# Substitutions in a minibinder against an Enterococcus bacteriocin immunity protein

Target, bacteriocin immunity protein: MDKESKQLVHALYNSLGSNHEENYVELKEVLMKVYKKLDKPINDDLVMSRLVNYIYFKNLTQKLKFTEEQNQIITKMNEIAKTAGVNNAYKGYLGSVSQFD

Starting binder: PSREEAERILRRVRALLKDEGDPAKQNALVIVVRAILDEMPELKEEHAELLAEVMKEVLRENPEIAKNLTKPNKADEFFELVVERLRKRLGQ

A model of the two together, with the target as the first chain:
């Protein structure tokens, strides 16, 4: 059984389906990059914090809409991220895809 | 605002909102401020107090948003209300 962070990332990715709109395609690419990073023994809190900040920022600035199921998944991701989150939100362009390379 | 100016605005707004609370709500507020500054590039450091005032007004008027700020849809509602009111206060 995968750790909770990977399960949440996988669930959100699957919930987006085959949506071809540019902003959702970008989010799916980010989720795949994060999923690969979570295979390694890294600080999950930091990676999840950056992902959650990205998602909220894109939701607010590019009007990504989420189903209630997706909102619940993102809320759980935010709970994992909260110990690392606040200081990371001050830094860099939050909508950057390259932060996940 | 410039990246450096946006950081100063954010720190000042956060101090004015008395951000001693749930870390997840604090994070959501920071992201909303960052999104507002991106949406309204005309905002400068001189607008930090107005931005904080508008944010306080919206939270006070909408307790369901304040309670649920960590939910993306509620954060989006908050963002839209703040931008709308801030634009009116700035005569846009």
């Amino acid at each position: 059984m995968d750790k909770e962070s990977k399960q949440l990332v996988h669930a959100l990715y699957n919930s987006l389906g085959s949506n071809h709109e540019e902003n959702y395609v970008e989010l799916k690419e980010v989720l795949m990059k994060v999923y690969k990073k979570l295979d390694k023994p890294i600080n999950d809190d930091l990676v999840m914090s950056r992902l959650v900040n990205y998602i909220y920022f894109k939701n607010l600035t590019q009007k990504l809409k989420f189903t209630e199921e997706q909102n619940q998944i993102i809320t759980k991701m935010n709970e994992i991220a909260k110990t690392a989150g606040v200081n990371n939100a001050y830094k860099g362009y939050l909508g950057s895809v390259s932060q996940f390379d | 605002p410039s990246r450096e100016e946006a950081e100063r605005i954010l720190r000042r707004v956060r101090a004015l909102l008395k951000d001693e609370g749930d870390p997840a709500k604090q994070n959501a507020l920071v992201i909303v401020v960052r999104a507002i500054l991106d949406e309204m590039p005309e905002l400068k450091e001189e607008h930090a107090e107005l931005l904080a005032e508008v944010m306080k007004e919206v939270l006070r008027e909408n307790p369901e948003i304040a309670k649920n700020l960590t939910k993306p849809n509620k954060a989006d509602e908050f963002f839209e209300l703040v931008v709308e009111r801030l634009r009116k206060r700035l005569g846009q």

All structures and effects described here are computed by a structural model, so they are plausible but unmeasured.

## 1. What does A28→V + I31→V do to the starting binder?

Prediction: Predicted binding is much stronger. In binder helix 2, V28 reaches target Y56, where alanine had no steady contact. V31 keeps target N53, Y56 and F57 and trades A89 for L94. Together the valines may fit this aromatic surface better. This becomes the running best, which each trial builds on and is compared with until another beats it.

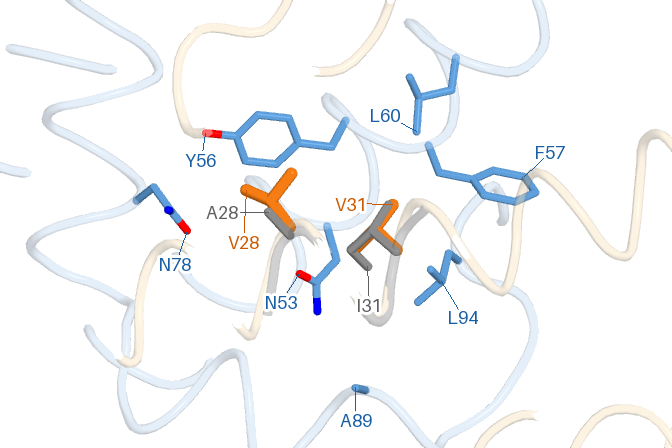
A28→V + I31→V, with old side chains gray, new ones orange and target residues, including Y56, F57 and L94, blue. The close-ups each come from a single predicted structure, whose polar contacts are dashed; the text counts only contacts that most of the models share.

## 2. How does A75→V + F79→I fare?

Prediction: The predicted effect is strongly negative. In binder helix 5, F79 rests against target L60 and A75 grazes it. The variant has no reliable bound structure, so contacts cannot explain the result.

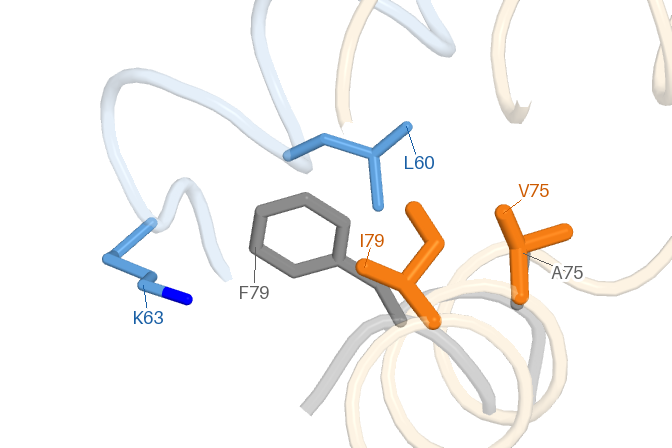
A75→V + F79→I near target L60 and K63.

## 3. What follows from R11→Y + V32→W?

Prediction: Predicted binding is far weaker. W32 still meets target L60, but Y11 loses arginine's contact with target Y90. Binder L10's packing and R14's hydrogen bond to that ring also go, suggesting that helix 1 is displaced.

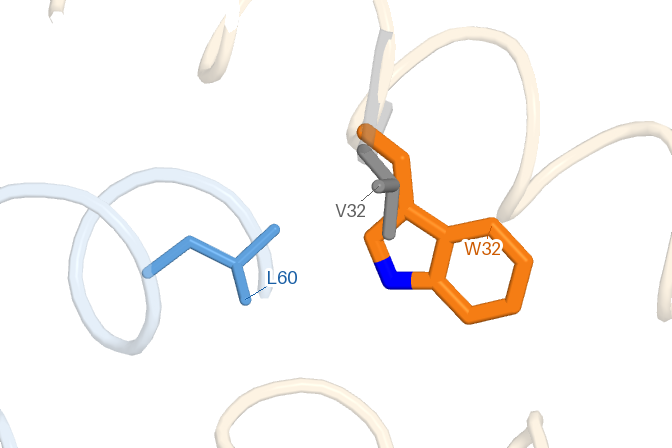
V32→W beside target L60.

## 4. Does R34→T change binding?

Prediction: Predicted binding is about the same. Arginine's hydrogen bonds to the backbone of target A89 and G92 give way to threonine packing against target F57 and Y90, with L94 retained. The gains may offset the losses, and R34 stays.

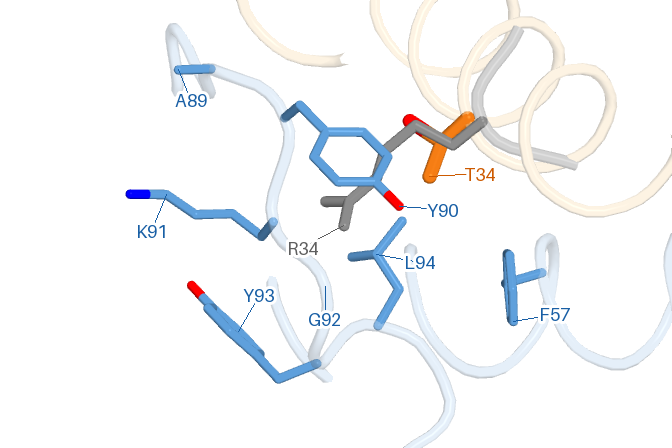
R34→T among target F57, A89, Y90, G92 and L94.

## 5. What about R34→V + P72→L?

Prediction: The predicted effect is negative. V34 packs much as threonine did. L72 loses proline's contact with target N71 and its backbone hydrogen bond to target N59. Since threonine was tolerated at 34, position 72 is the likelier cause, though it is not isolated here.

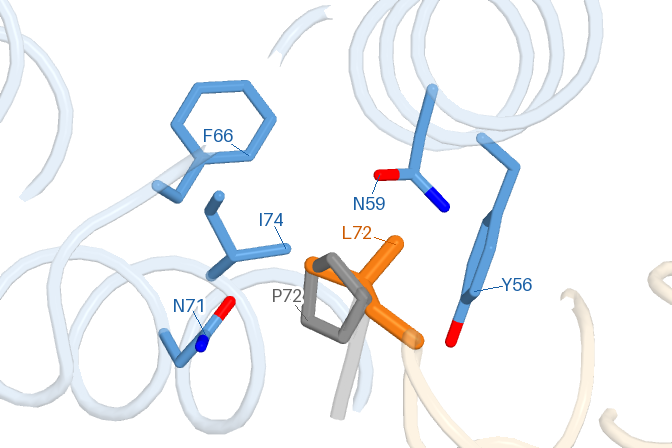
P72→L near target Y56, N59, F66 and N71.

## 6. What does P72→H do alone?

Prediction: Predicted binding weakens sharply. Proline nestles among target Y56, F66, N71 and I74, whereas the histidine variant cannot be placed with confidence. This largely nonpolar site probably suits a compact, rigid ring better than a larger, polar one.

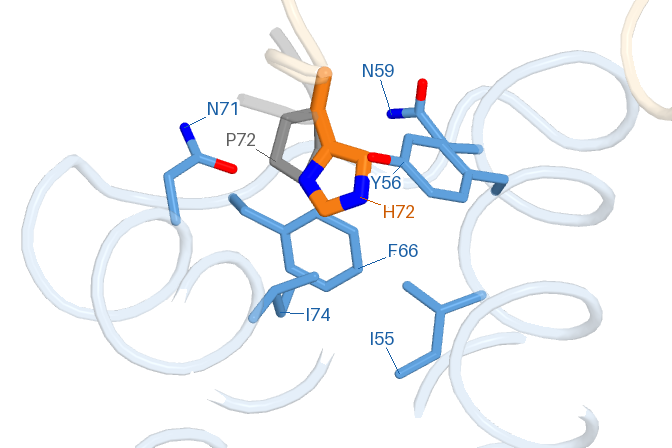
P72→H among target Y56, F66, N71 and I74.

## 7. How does Q26→M + D76→N compare?

Prediction: The predicted effect is neutral. M26 settles against target V86, which glutamine only brushed. N76 exchanges a salt bridge to target K63 for hydrogen bonds to target N59 and contact with L60. The new contacts bring no net gain, and the pair is dropped.

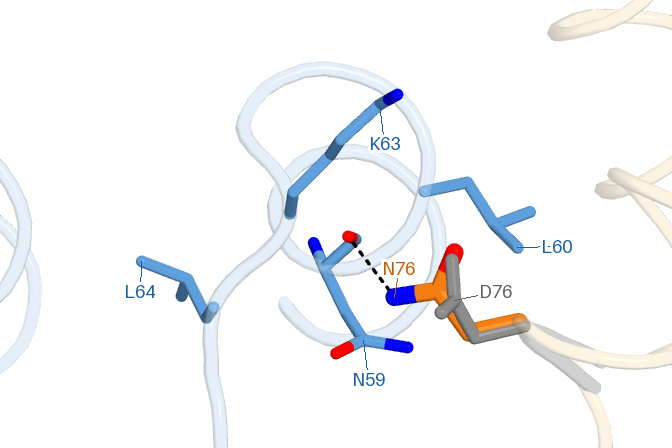
D76→N near target N59, L60 and K63.

## 8. What happens with V28→W + A75→F?

Prediction: Much weaker binding is predicted. F75 reaches target Y56 and L60, but W28 loses valine's hold on Y56, and binder helix 1 loses contacts with target Y90. Two added rings may crowd this surface and shift the binder.

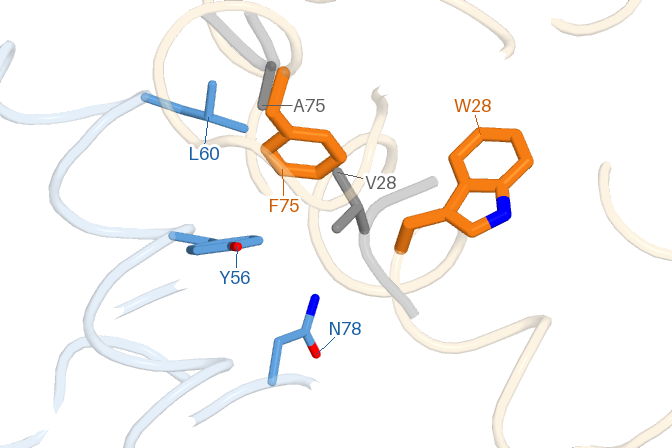
V28→W + A75→F near target Y56, L60 and N78.

## 9. Does V31→I + V32→A matter?

Prediction: Predicted binding is essentially unchanged. I31 keeps valine's partners and adds target A89, while the shorter A32 nearly lets go of target L60. Either both changes are tolerated or they cancel. The running best keeps its valines.

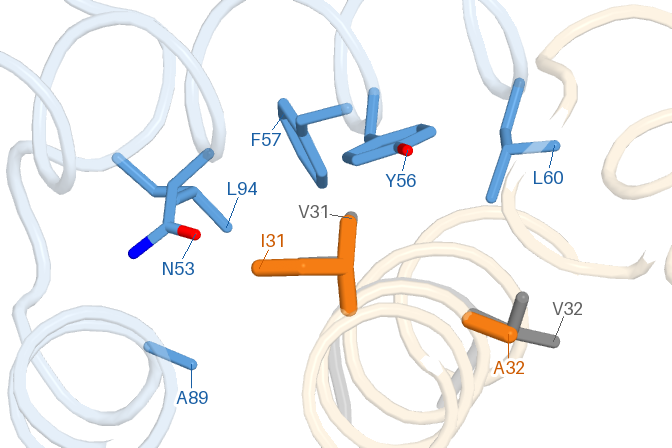
V31→I + V32→A near target Y56, F57, L60 and A89.

## 10. What comes of R14→K + A24→M?

Prediction: The predicted effect is negative. K14 preserves arginine's contacts with target V86 and Y90, and M24 adds packing against target N78 and E79. The cost may lie elsewhere: binder R11 loses target Y90, V31 loses target L94, and R34 loses its hydrogen bond to target G92.

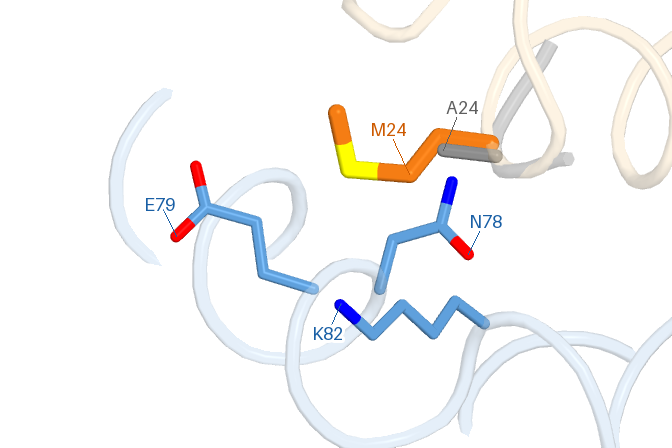
A24→M beside target N78, E79 and K82.

## 11. How does R14→Y fare?

Prediction: Predicted binding is stronger, and Y14 joins the running best. Tyrosine keeps target V86 but gives up arginine's packing and hydrogen bond with target Y90. A ring may cover valine better than a flexible, charged chain, though the contacts alone do not explain the gain.

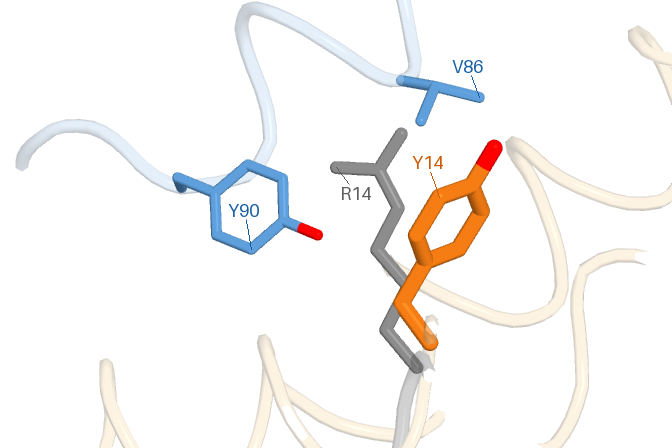
R14→Y beside target V86 and Y90.

## 12. What does R11→M + P72→F do?

Prediction: The predicted effect is strongly negative. Binder R11 lay against target Y90 and P72 beside target Y56 and F66, but the variant yields no dependable complex. The resemblance to P72→H suggests excess bulk at 72, although M11 may contribute.

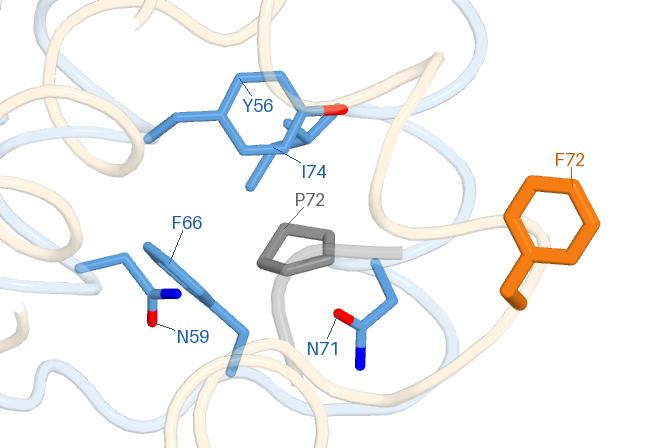
P72→F, laid onto the earlier design's pose, near target Y56, F66 and I74.

## 13. What about N27→Q + P72→N?

Prediction: Predicted binding is far weaker. Binder N27 formed hydrogen bonds with target N53, N78 and the V86 backbone. The binder now sits differently, with Q27 at target Y93 and L94 and N72 lacking a steady partner. Either substitution could have dislodged it.

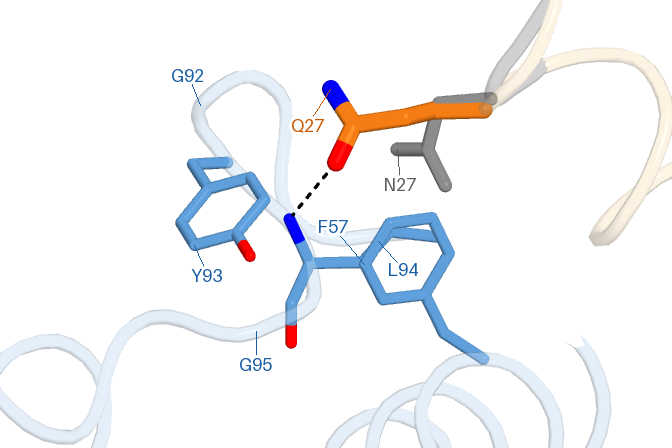
N27→Q, with the old binder laid onto the new pose, near target Y93 and L94.

## 14. Does N73→Q change binding?

Prediction: A large negative effect is predicted. Binder N73 hydrogen-bonds to the target F66 backbone and, through its own backbone, to target N71. Glutamine loses both bonds and merely skims N71, while binder N27 also loses contacts. One extra methylene apparently puts the amide out of position.

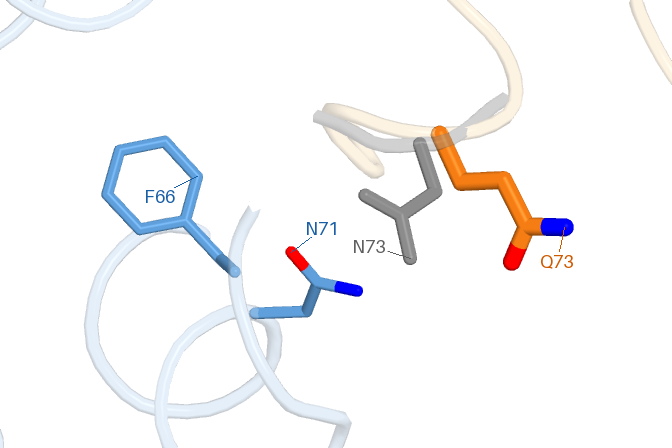
N73→Q beside target F66 and N71.

## 15. How does V31→L + R34→K compare?

Prediction: Predicted binding is weaker. L31 loses target F57, and K34 keeps arginine's packing but lacks its hydrogen bonds to the target backbone. Binder A35 also leaves target F57. Because R34→T shed those bonds harmlessly, poorer coverage of that ring is a plausible cause.

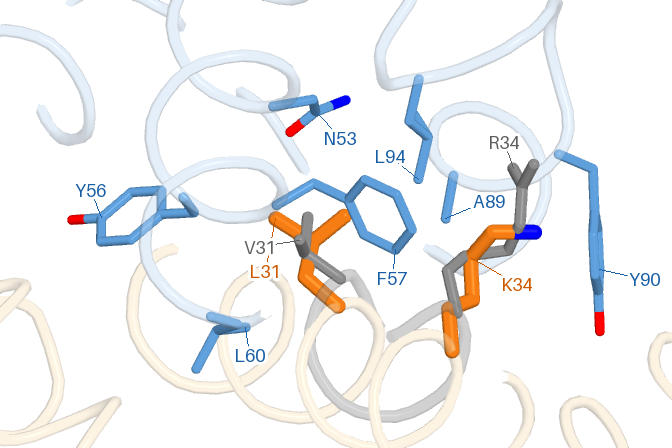
V31→L + R34→K near target Y56, F57, A89 and L94.

## 16. What follows from N27→D + E80→D?

Prediction: Predicted binding is much weaker. D80 retains the salt bridge to target K63, but D27 loses asparagine's hydrogen bonds and only grazes target V86 and N87. Aspartate lacks the amide's hydrogen bond donor, which makes position 27 the likelier cause.

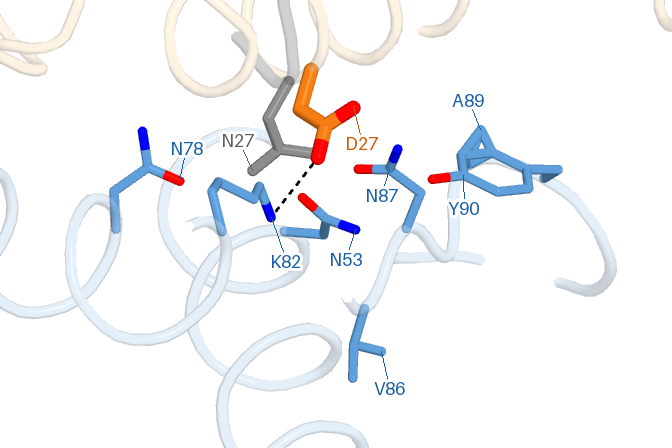
N27→D near target N53, N78, V86 and N87.

## 17. What happens with N27→S + T70→L?

Prediction: The predicted effect is strongly negative. In the binder's loop, L70 preserves the backbone hydrogen bonds to target Y56 and T75. S27 still bonds to target N53 but no longer to N78 or the V86 backbone. Serine may be too short to span them, though leucine could share the blame.

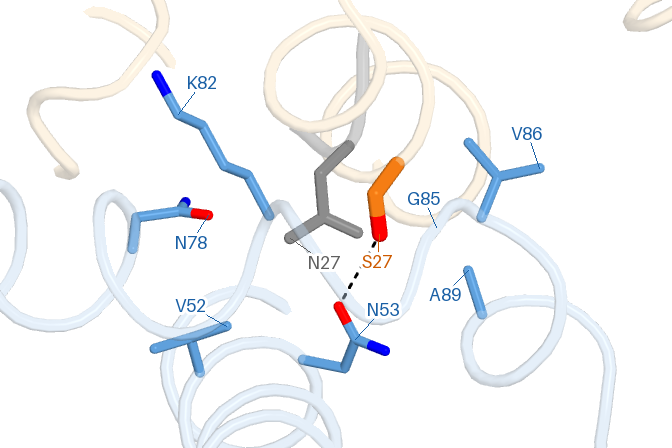
N27→S near target N53, N78, G85 and V86.

## 18. What does K71→L + D76→L do?

Prediction: The predicted effect is positive, and both leucines enter the running best. L71 keeps target N71 but loses lysine's salt bridge to target E68. L76 lies against target L60, K63 and K65, while the salt bridges from binder D76 and E80 to K63 disappear. Nonpolar packing, perhaps along the lysines' hydrocarbon stems, may outweigh these charge pairs, but neither leucine is tested alone.

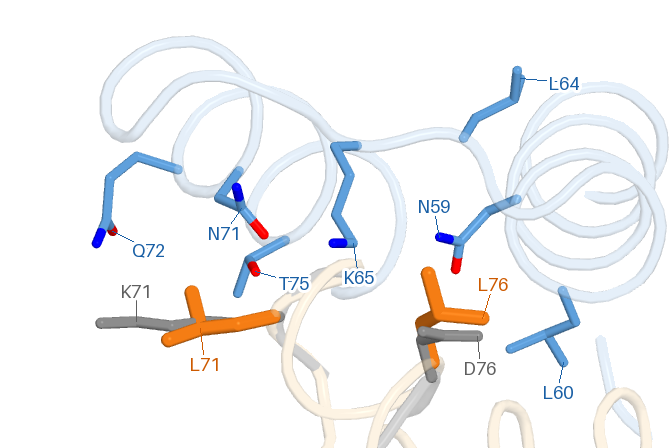
K71→L + D76→L near target L60, K65 and N71.

## 19. How does V30→L + P72→K fare?

Prediction: Far weaker binding is predicted. Binder V30 touched target A89 and P72 sat beside target Y56, F66 and I74, but no trustworthy complex emerges for the variant. A long, charged lysine probably fits that site poorly, and the part played by L30 is unknown.

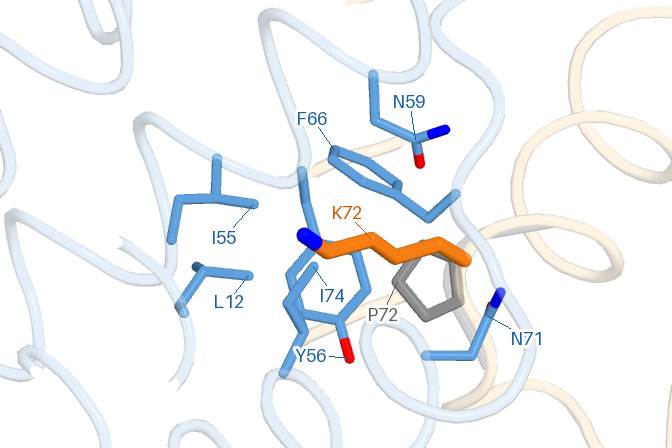
P72→K, laid onto the earlier design's pose, near target Y56, F66 and I74.

## The overall best and what this target favors

The best design comes from trial 18 and carries R14→Y + A28→V + I31→V + K71→L + D76→L. Its predicted binding is much stronger than that of the start.

Final binder: PSREEAERILRRVYALLKDEGDPAKQNVLVVVVRAILDEMPELKEEHAELLAEVMKEVLRENPEIAKNLTLPNKALEFFELVVERLRKRLGQ

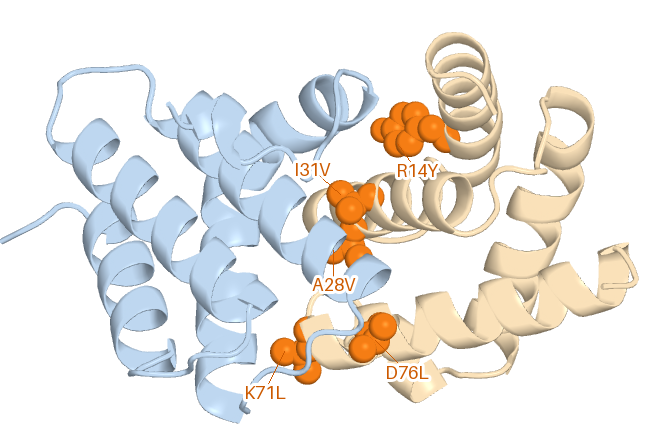
The final complex, with the target pale blue, the binder pale orange and side chains that differ from the start as orange spheres.

Along binder helix 2, the predictions favor modest, branched nonpolar side chains: V28 against target Y56, and valine or possibly isoleucine at 31 against target Y56 and F57. Position 34 accepts arginine or threonine. Asparagine is favored at binder 27, where it links target N53, N78 and V86, and at binder 73, where it meets the target F66 backbone. Proline is favored at 72, since every variant replacing it fares worse.

Around this core, the predictions favor binder Y14 on target V86, L10 and R11 on target Y90, and F79 on target L60. They also favor leucines together at 71 and 76, even at the cost of salt bridges. They argue against lengthening N73, losing the hydrogen bonds of N27, and the tested pairs that put large aromatic rings at binder 28, 32 or 75.